# Designing a minibinder against a bacterial pyridoxamine 5'-phosphate oxidase domain protein

A lone histidine sits on one of the strands that, with nearby helices and a loop, form the site considered here. The target was a bacterial pyridoxamine 5'-phosphate oxidase N-terminal domain-containing protein, and the binder was an 87-residue minibinder. None of the designs was made or assayed, so all structures and binding effects are predictions.

Target sequence: MGILTDDMKRVIAEQKIGYVATVCADGTPNLSPKATMLVLDDDHIMFADIRSPNTAENLACMPVLEMNFIDLFSRKGYRFKGTAQYAAQGTPAYGNLLPHFEPWGELCSTFRGIITVAVERALPVTSPAYDRGATEEGLRPEWQAYYLGLAETSGHSQR

Starting binder: GARYEKDVNEKLRLIIEPLDNGFFQATVIDRKTGEIKLETKIAIDPKKSLEENLKRAVKLMNQFMKIFGLIPKDAEDIKLSQFKVRN

A model of the two together, with the target as the first chain:
């Protein structure tokens, strides 16, 4: 039994975008969204390096990170702390990992490398509404309607 | 601090050594050529003992070696007790 629960894996897969925090050489934070998230197994998450020079540079120096995934409609998610390892394009390790990314198709030709995260801590991030008895069943449709309403009133509707 | 070494097999050596910045340097090298096959830093938890921190580092490196295809997925995990210590 690993650290990633079924709900954690579901959230990672459904949200597609995770936010990755790394540490710069000067000790300040770097935060970057990544879209090629996948779960390798119960303890490991992977994502591709496409155009992430700051993330890649930071991890080469200090291979620690935290990743955040939020389900926008249920208002819950998870944050994952871990140790990263970089497999550069053209190495045997990269070749072993690349097949996992076949669903991304031709986007794979843009990969500079693959980052594997050994997850060491997983914590929930939830709306305070859950403390007062809210349920996912109640929150999801409300927030879906809210975001659909925003899209209807966005800059596209004001052309 | 002390340097911890284990010959993983006839081809590879794992080295774990504390850095002055609160991390271990963990490196897997080819024993014949010295080529670095895998390298990372592992944060040291100051609230835990050196032994606890080293066990965590060894666990992580067993996993990474397998994931990177450096050792078979079904290889027996190496244990901290098998490491040689160099001062």
């Amino acid at each position: 039994m690993g650290i990633l629960t079924d709900d954690m894996k579901r959230v990672i897969a459904e949200q597609k975008i995770g936010y990755v925090a790394t540490v710069c050489a000067d000790g300040t934070p770097n935060l970057s969204p990544k879209a090629t998230m996948l779960v390798l197994d119960d303890d490991h998450i992977m994502f591709a390096d496409i155009r992430s020079p700051n993330t890649a540079e930071n991890l080469a120096c200090m291979p620690v990170l935290e990743m955040n995934f939020i389900d926008l409609f249920s208002r819950k998610g998870y944050r994952f702390k871990g140790t990263a390892q970089y497999a550069a394009q053209g190495t045997p390790a990269y070749g072993n990992l690349l097949p996992h990314f076949e669903p991304w198709g031709e986007l794979c030709s843009t990969f500079r490398g693959i980052i594997t995260v050994a997850v060491e801590r997983a914590l929930p991030v939830t709306s305070p509404a859950y403390d007062r008895g809210a349920t996912e069943e109640g929150l999801r449709p409300e927030w879906q309607a809210y975001y659909l309403g925003l899209a209807e009133t966005s800059g596209h509707s004001q052309r | 601090g002390a340097r911890y070494e284990k010959d993983v097999n006839e081809k590879l050596r794992l080295i774990i050594e504390p850095l002055d910045n609160g991390f271990f340097q963990a490196t897997v090298i080819d024993r014949k050529t010295g080529e670095i096959k895998l390298e990372t830093k592992i944060a040291i938890d100051p609230k835990k003992s050196l032994e606890e921190n080293l066990k965590r580092a060894v666990k992580l490196m067993n996993q990474f070696m397998k994931i990177f295809g450096l050792i078979p997925k079904d290889a027996e995990d190496i244990k901290l007790s098998q490491f040689k210590v160099r001062n």

Each round applied substitutions to the reference, meaning the best design so far, and compared the result with it.

Round 1. Lys41Ile, in the binder's fourth strand, was combined with Arg56Thr and Ile67Tyr in its first helix, and the calculation disfavored the set. Neither this variant nor the starting design could be placed reliably on the target, so contacts offered no explanation.

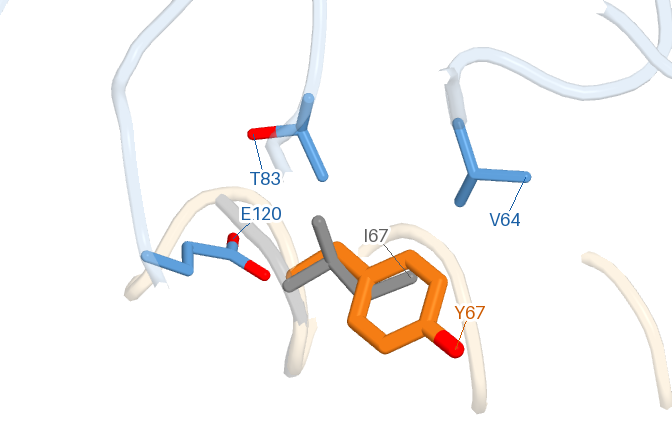
Ile67Tyr near target Val64, Thr83 and Glu120, with the old binder laid onto the new pose (old side chain gray, new one orange, target residues blue). Throughout, dashed lines are the polar contacts of just the one model drawn; the text follows the consensus of the predictions, so the two can differ.

Round 2. Lys41Phe made the binder less likely to bind, by the model. An aromatic ring replaced a flexible, charged side chain on the fourth strand, but with both poses uncertain, the cause was unclear.

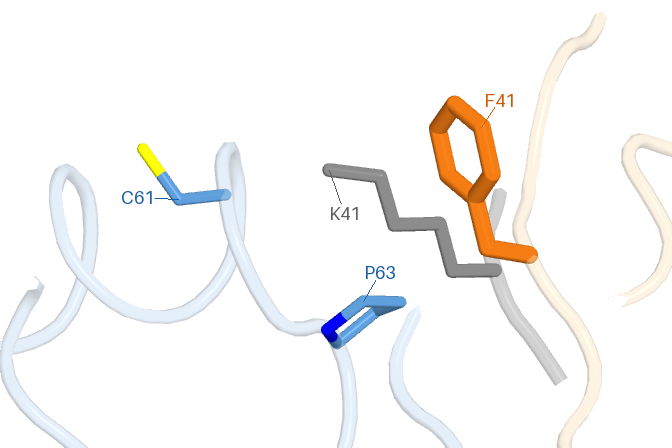
Lys41Phe with target Cys61 and Pro63.

Round 3. Ile67Met, in the first helix, was expected to reduce affinity. Trading a branched hydrophobic side chain for a more flexible one still gave no dependable binding geometry, and the starting design remained the reference.

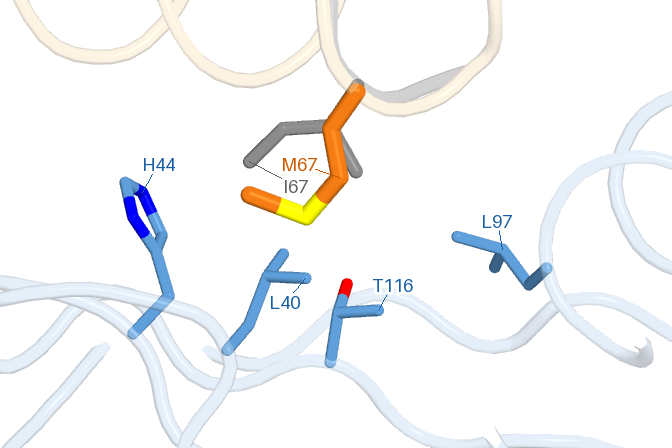
Ile67Met with target Leu40, His44, Leu97 and Thr116.

Round 4. Gln63Asn, in the same helix, was favored by the calculation and became the reference. The binder now took a well-defined position, with its Asn63 resting against His44 on a target strand. Asparagine keeps glutamine's amide but is one methylene shorter, which may have let the helix settle closer to the target.

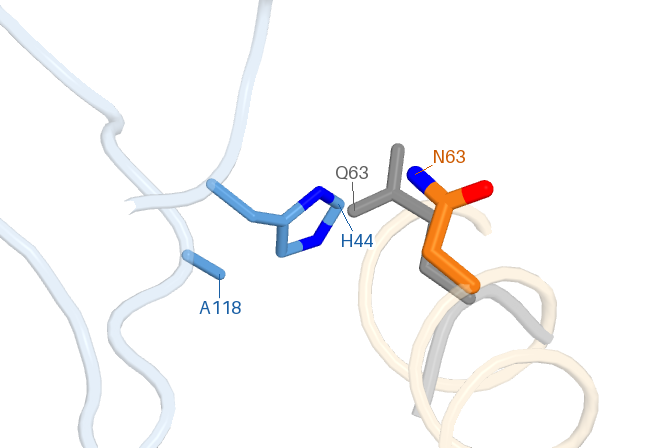
Gln63Asn with target His44 and Ala118.

Round 5. The helix substitutions Arg56Lys and Phe64Leu were expected to reduce affinity sharply. In the reference, binder Arg56 formed a salt bridge with target Glu120, while binder Phe64 lay across the target's strand residues Thr83, Gln85, Thr116 and Ala118. The variant had no reliable placement. Since lysine retains the positive charge, losing the broad ring seemed the likelier cause, although the two changes were not separated.

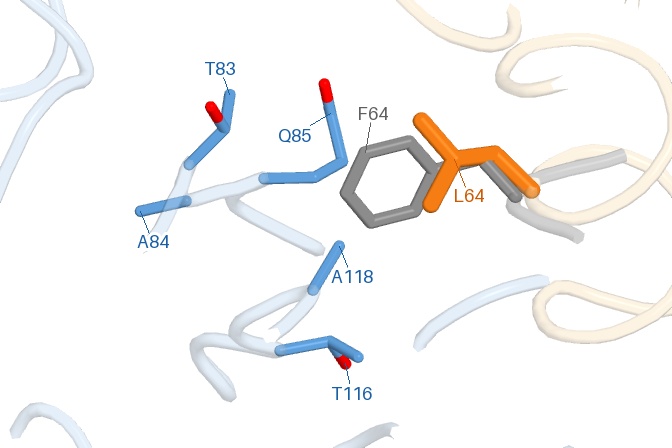
Phe64Leu with target Thr83, Ala84, Gln85, Thr116 and Ala118.

Round 6. With Phe68Trp at the end of the helix, the model judged the design far less likely to bind. The phenylalanine had nestled among target Gln85, Tyr86, Ala87 and Ala93, whereas tryptophan left the pose uncertain. Its larger double ring may not have fitted that space.

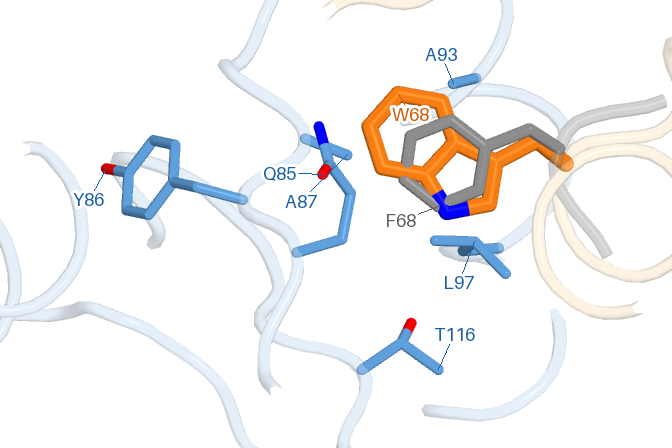
Phe68Trp with target Gln85, Tyr86, Ala87, Ala93, Leu97 and Thr116.

Round 7. Ile67Asn was strongly disfavored by the calculation. From the binder's helix, isoleucine had pressed against target Leu40, His44 and Thr116, and the variant no longer docked convincingly. A polar amide probably covered this patch poorly, and burying one is costly without hydrogen-bond partners.

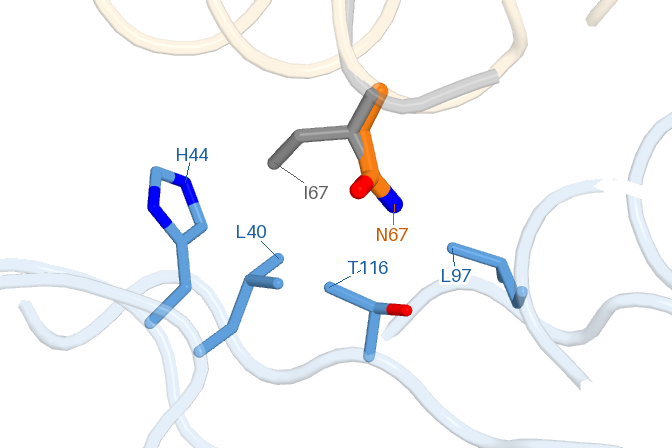
Ile67Asn with target Leu40, His44, Leu97 and Thr116, the variant laid onto the earlier design's pose.

Round 8. Leu60Met, also in the helix, was expected to enhance affinity and was carried forward. Leucine had touched only Glu120 on the target, while methionine also reached Thr83 and Ala118. Its longer, unbranched side chain plausibly adapted better to the surface of these strands.

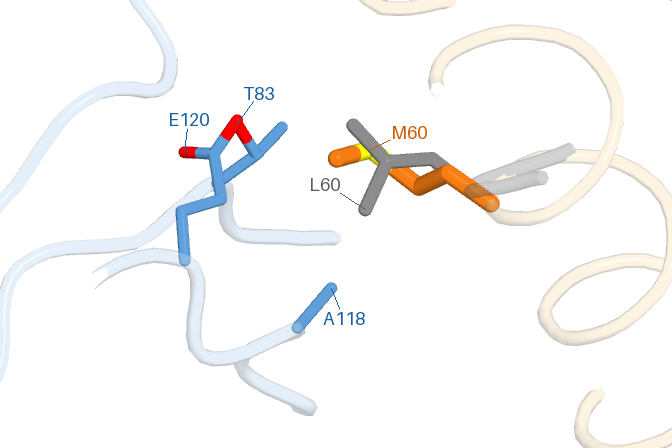
Leu60Met with target Thr83, Ala118 and Glu120.

Round 9. Met60Ile and Phe68Leu together made binding more likely, by the model, and both entered the reference. Binder Ile60 kept target Ala118 and Glu120 but gave up Thr83. Binder Leu68 retained target Gln85 and Ala93, exchanged Tyr86 and Ala87 for Leu97, and formed a backbone hydrogen bond to Asn96, suggesting a better fit against the target's helix. Elsewhere, binder Thr40 gained a hydrogen bond to the backbone of target Ala84, while binder Glu39 lost its backbone hydrogen bond to target Gln85. Neither substitution could be credited alone.

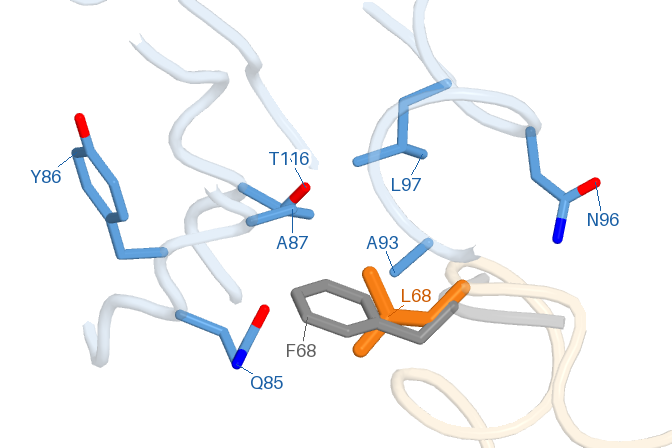
Phe68Leu with target Gln85, Tyr86, Ala87, Ala93, Asn96, Leu97 and Thr116.

Round 10. Ile42Leu in the fourth strand, paired with Leu68Ala in the helix, was expected to reduce affinity greatly. Binder Ile42 had only grazed target Thr83, whereas Leu68 had engaged target Gln85, Ala93 and Leu97. The variant lacked a trustworthy pose, perhaps because alanine's methyl group left that space unfilled, though the strand change could also have contributed.

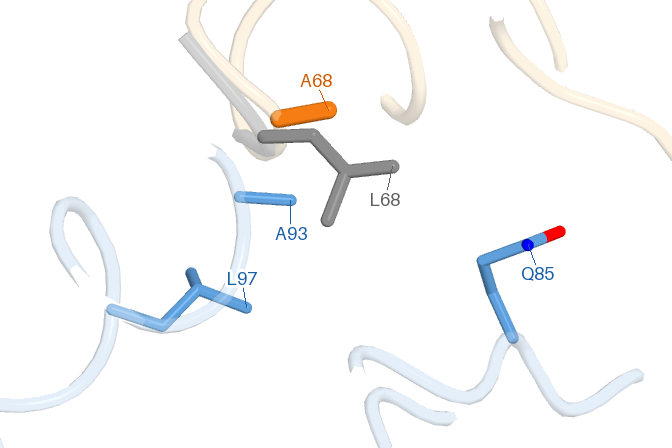
Leu68Ala with target Gln85, Ala93 and Leu97.

Round 11. Asn63Arg was combined with Leu68Ala, and the calculation heavily disfavored the pair. Neither the contact with target His44 nor those around target Leu97 could be assigned any longer, as the binder's position became doubtful. Two setbacks sharing Leu68Ala cast suspicion on alanine without isolating it, and the long, charged arginine may also have crowded the histidine.

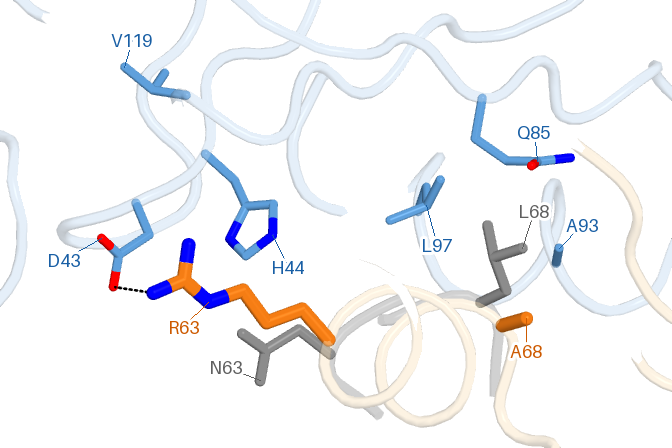
Leu68Ala and Asn63Arg with target Asp43, His44, Gln85, Ala93, Leu97 and Val119.

Round 12. Ile60Lys left the design much less likely to bind, by the model. Isoleucine had sat against target Ala118 and Glu120. Although lysine could in principle pair with that glutamate, no credible complex emerged. Leucine, methionine and isoleucine had all supported a pose, so this helix position apparently needed nonpolar packing more than a complementary charge.

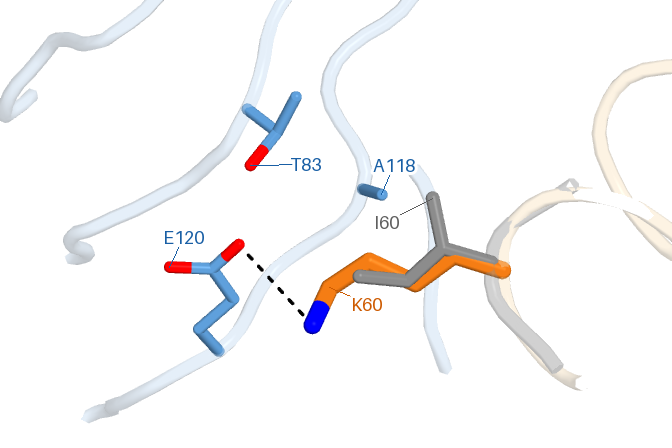
Ile60Lys with target Thr83, Ala118 and Glu120.

Round 13. Lys37Leu in the fourth strand, Arg56Lys in the helix and Glu76Pro in a loop were together expected to enhance affinity, and all were kept. Binder Lys56 preserved the salt bridge to target Glu120 and also lay closely against that residue. Binder positions 37 and 76 made no consistent target contact before or after, so any effect there was presumably indirect. The gain could not be assigned to one change, but lysine's acceptability here strengthened the suspicion against Phe64Leu in round 5.

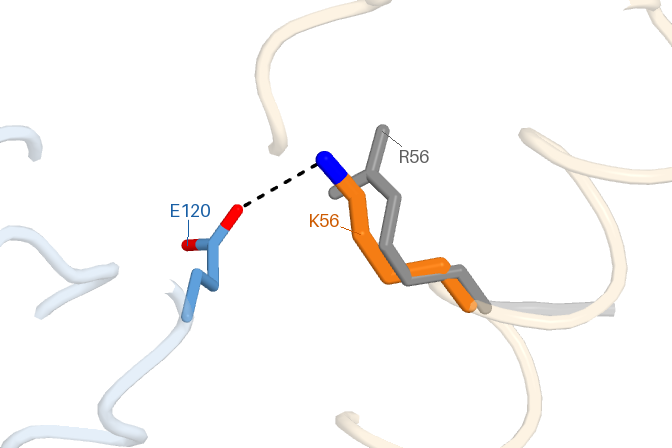
Arg56Lys with target Glu120.

Round 14. Lys59Trp and Leu68His in the helix, with Gly69Asn in the following loop, were strongly disfavored by the calculation. Binder Lys59 had made no lasting target contact and Gly69 had only brushed target Asn96, so Leu68 had the most interactions to lose. Polar histidine may have suited target Ala93 and Leu97 poorly, but adding tryptophan's bulk or removing glycine's flexibility could also explain why the pose became unreliable.

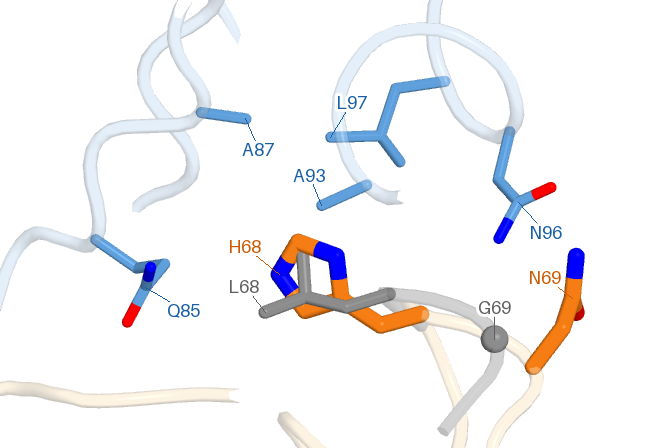
Leu68His and Gly69Asn with target Gln85, Ala87, Ala93, Asn96 and Leu97.

Round 15. Asn63Met was expected to reduce affinity by a large margin. Asparagine had leaned on target His44, and with methionine the model could not settle the binder's position. Glutamine, arginine and methionine are all longer than asparagine and all appeared in less favored designs, consistent with limited room beside the histidine.

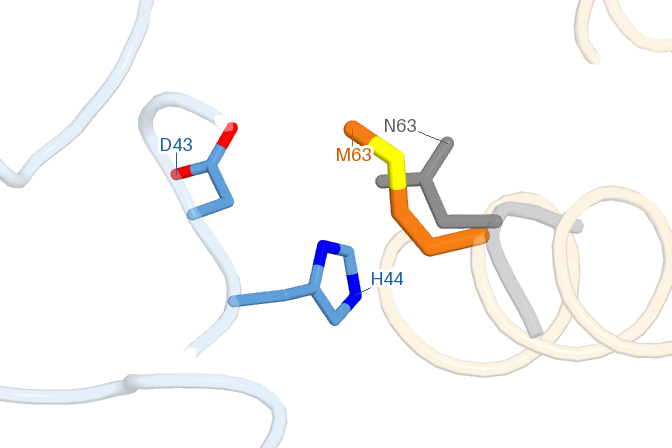
Asn63Met with target Asp43 and His44.

The best design was the reference from round 13, carrying Lys37Leu, Arg56Lys, Leu60Ile, Gln63Asn, Phe68Leu and Glu76Pro. By the model, it was far more likely to bind than the starting design, and its interface was predicted with confidence.

Final binder: GARYEKDVNEKLRLIIEPLDNGFFQATVIDRKTGEILLETKIAIDPKKSLEENLKKAVKIMNNFMKILGLIPKDAPDIKLSQFKVRN

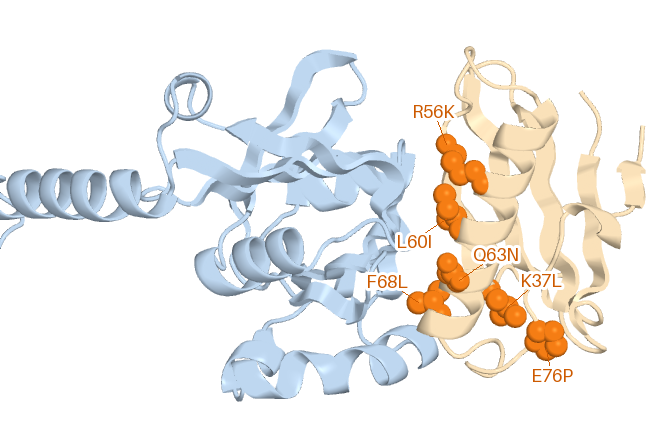
The final complex, with the target pale blue, the binder pale orange and side chains that differ from the start as orange spheres.

For this target, the predictions favored a binder helix lying across the strands, anchored at five binder positions. They favored a positive side chain at 56 for target Glu120, a nonpolar one at 60 over target Ala118, and a short amide at 63 against target His44. Phenylalanine at 64 covered the patch around target Thr83 and Thr116, and isoleucine at 67 met target Leu40. Just beyond these, a medium-sized hydrophobic residue, leucine at 68, reached Ala93 and Leu97 on the target's helix.

The binder's strands completed the interface: Phe23 met target Met62 and Val64, Leu38 met target Gln85, and Thr40 and Lys41 hydrogen-bonded to the target backbone at Ala84 and Cys61, respectively.

In the binder, the predictions argued against lysine at 60, longer side chains at 63, a polar amide at 67 and tryptophan at 68. Less certainly, because these came with other substitutions, they also disfavored leucine at 64 and alanine or histidine at 68.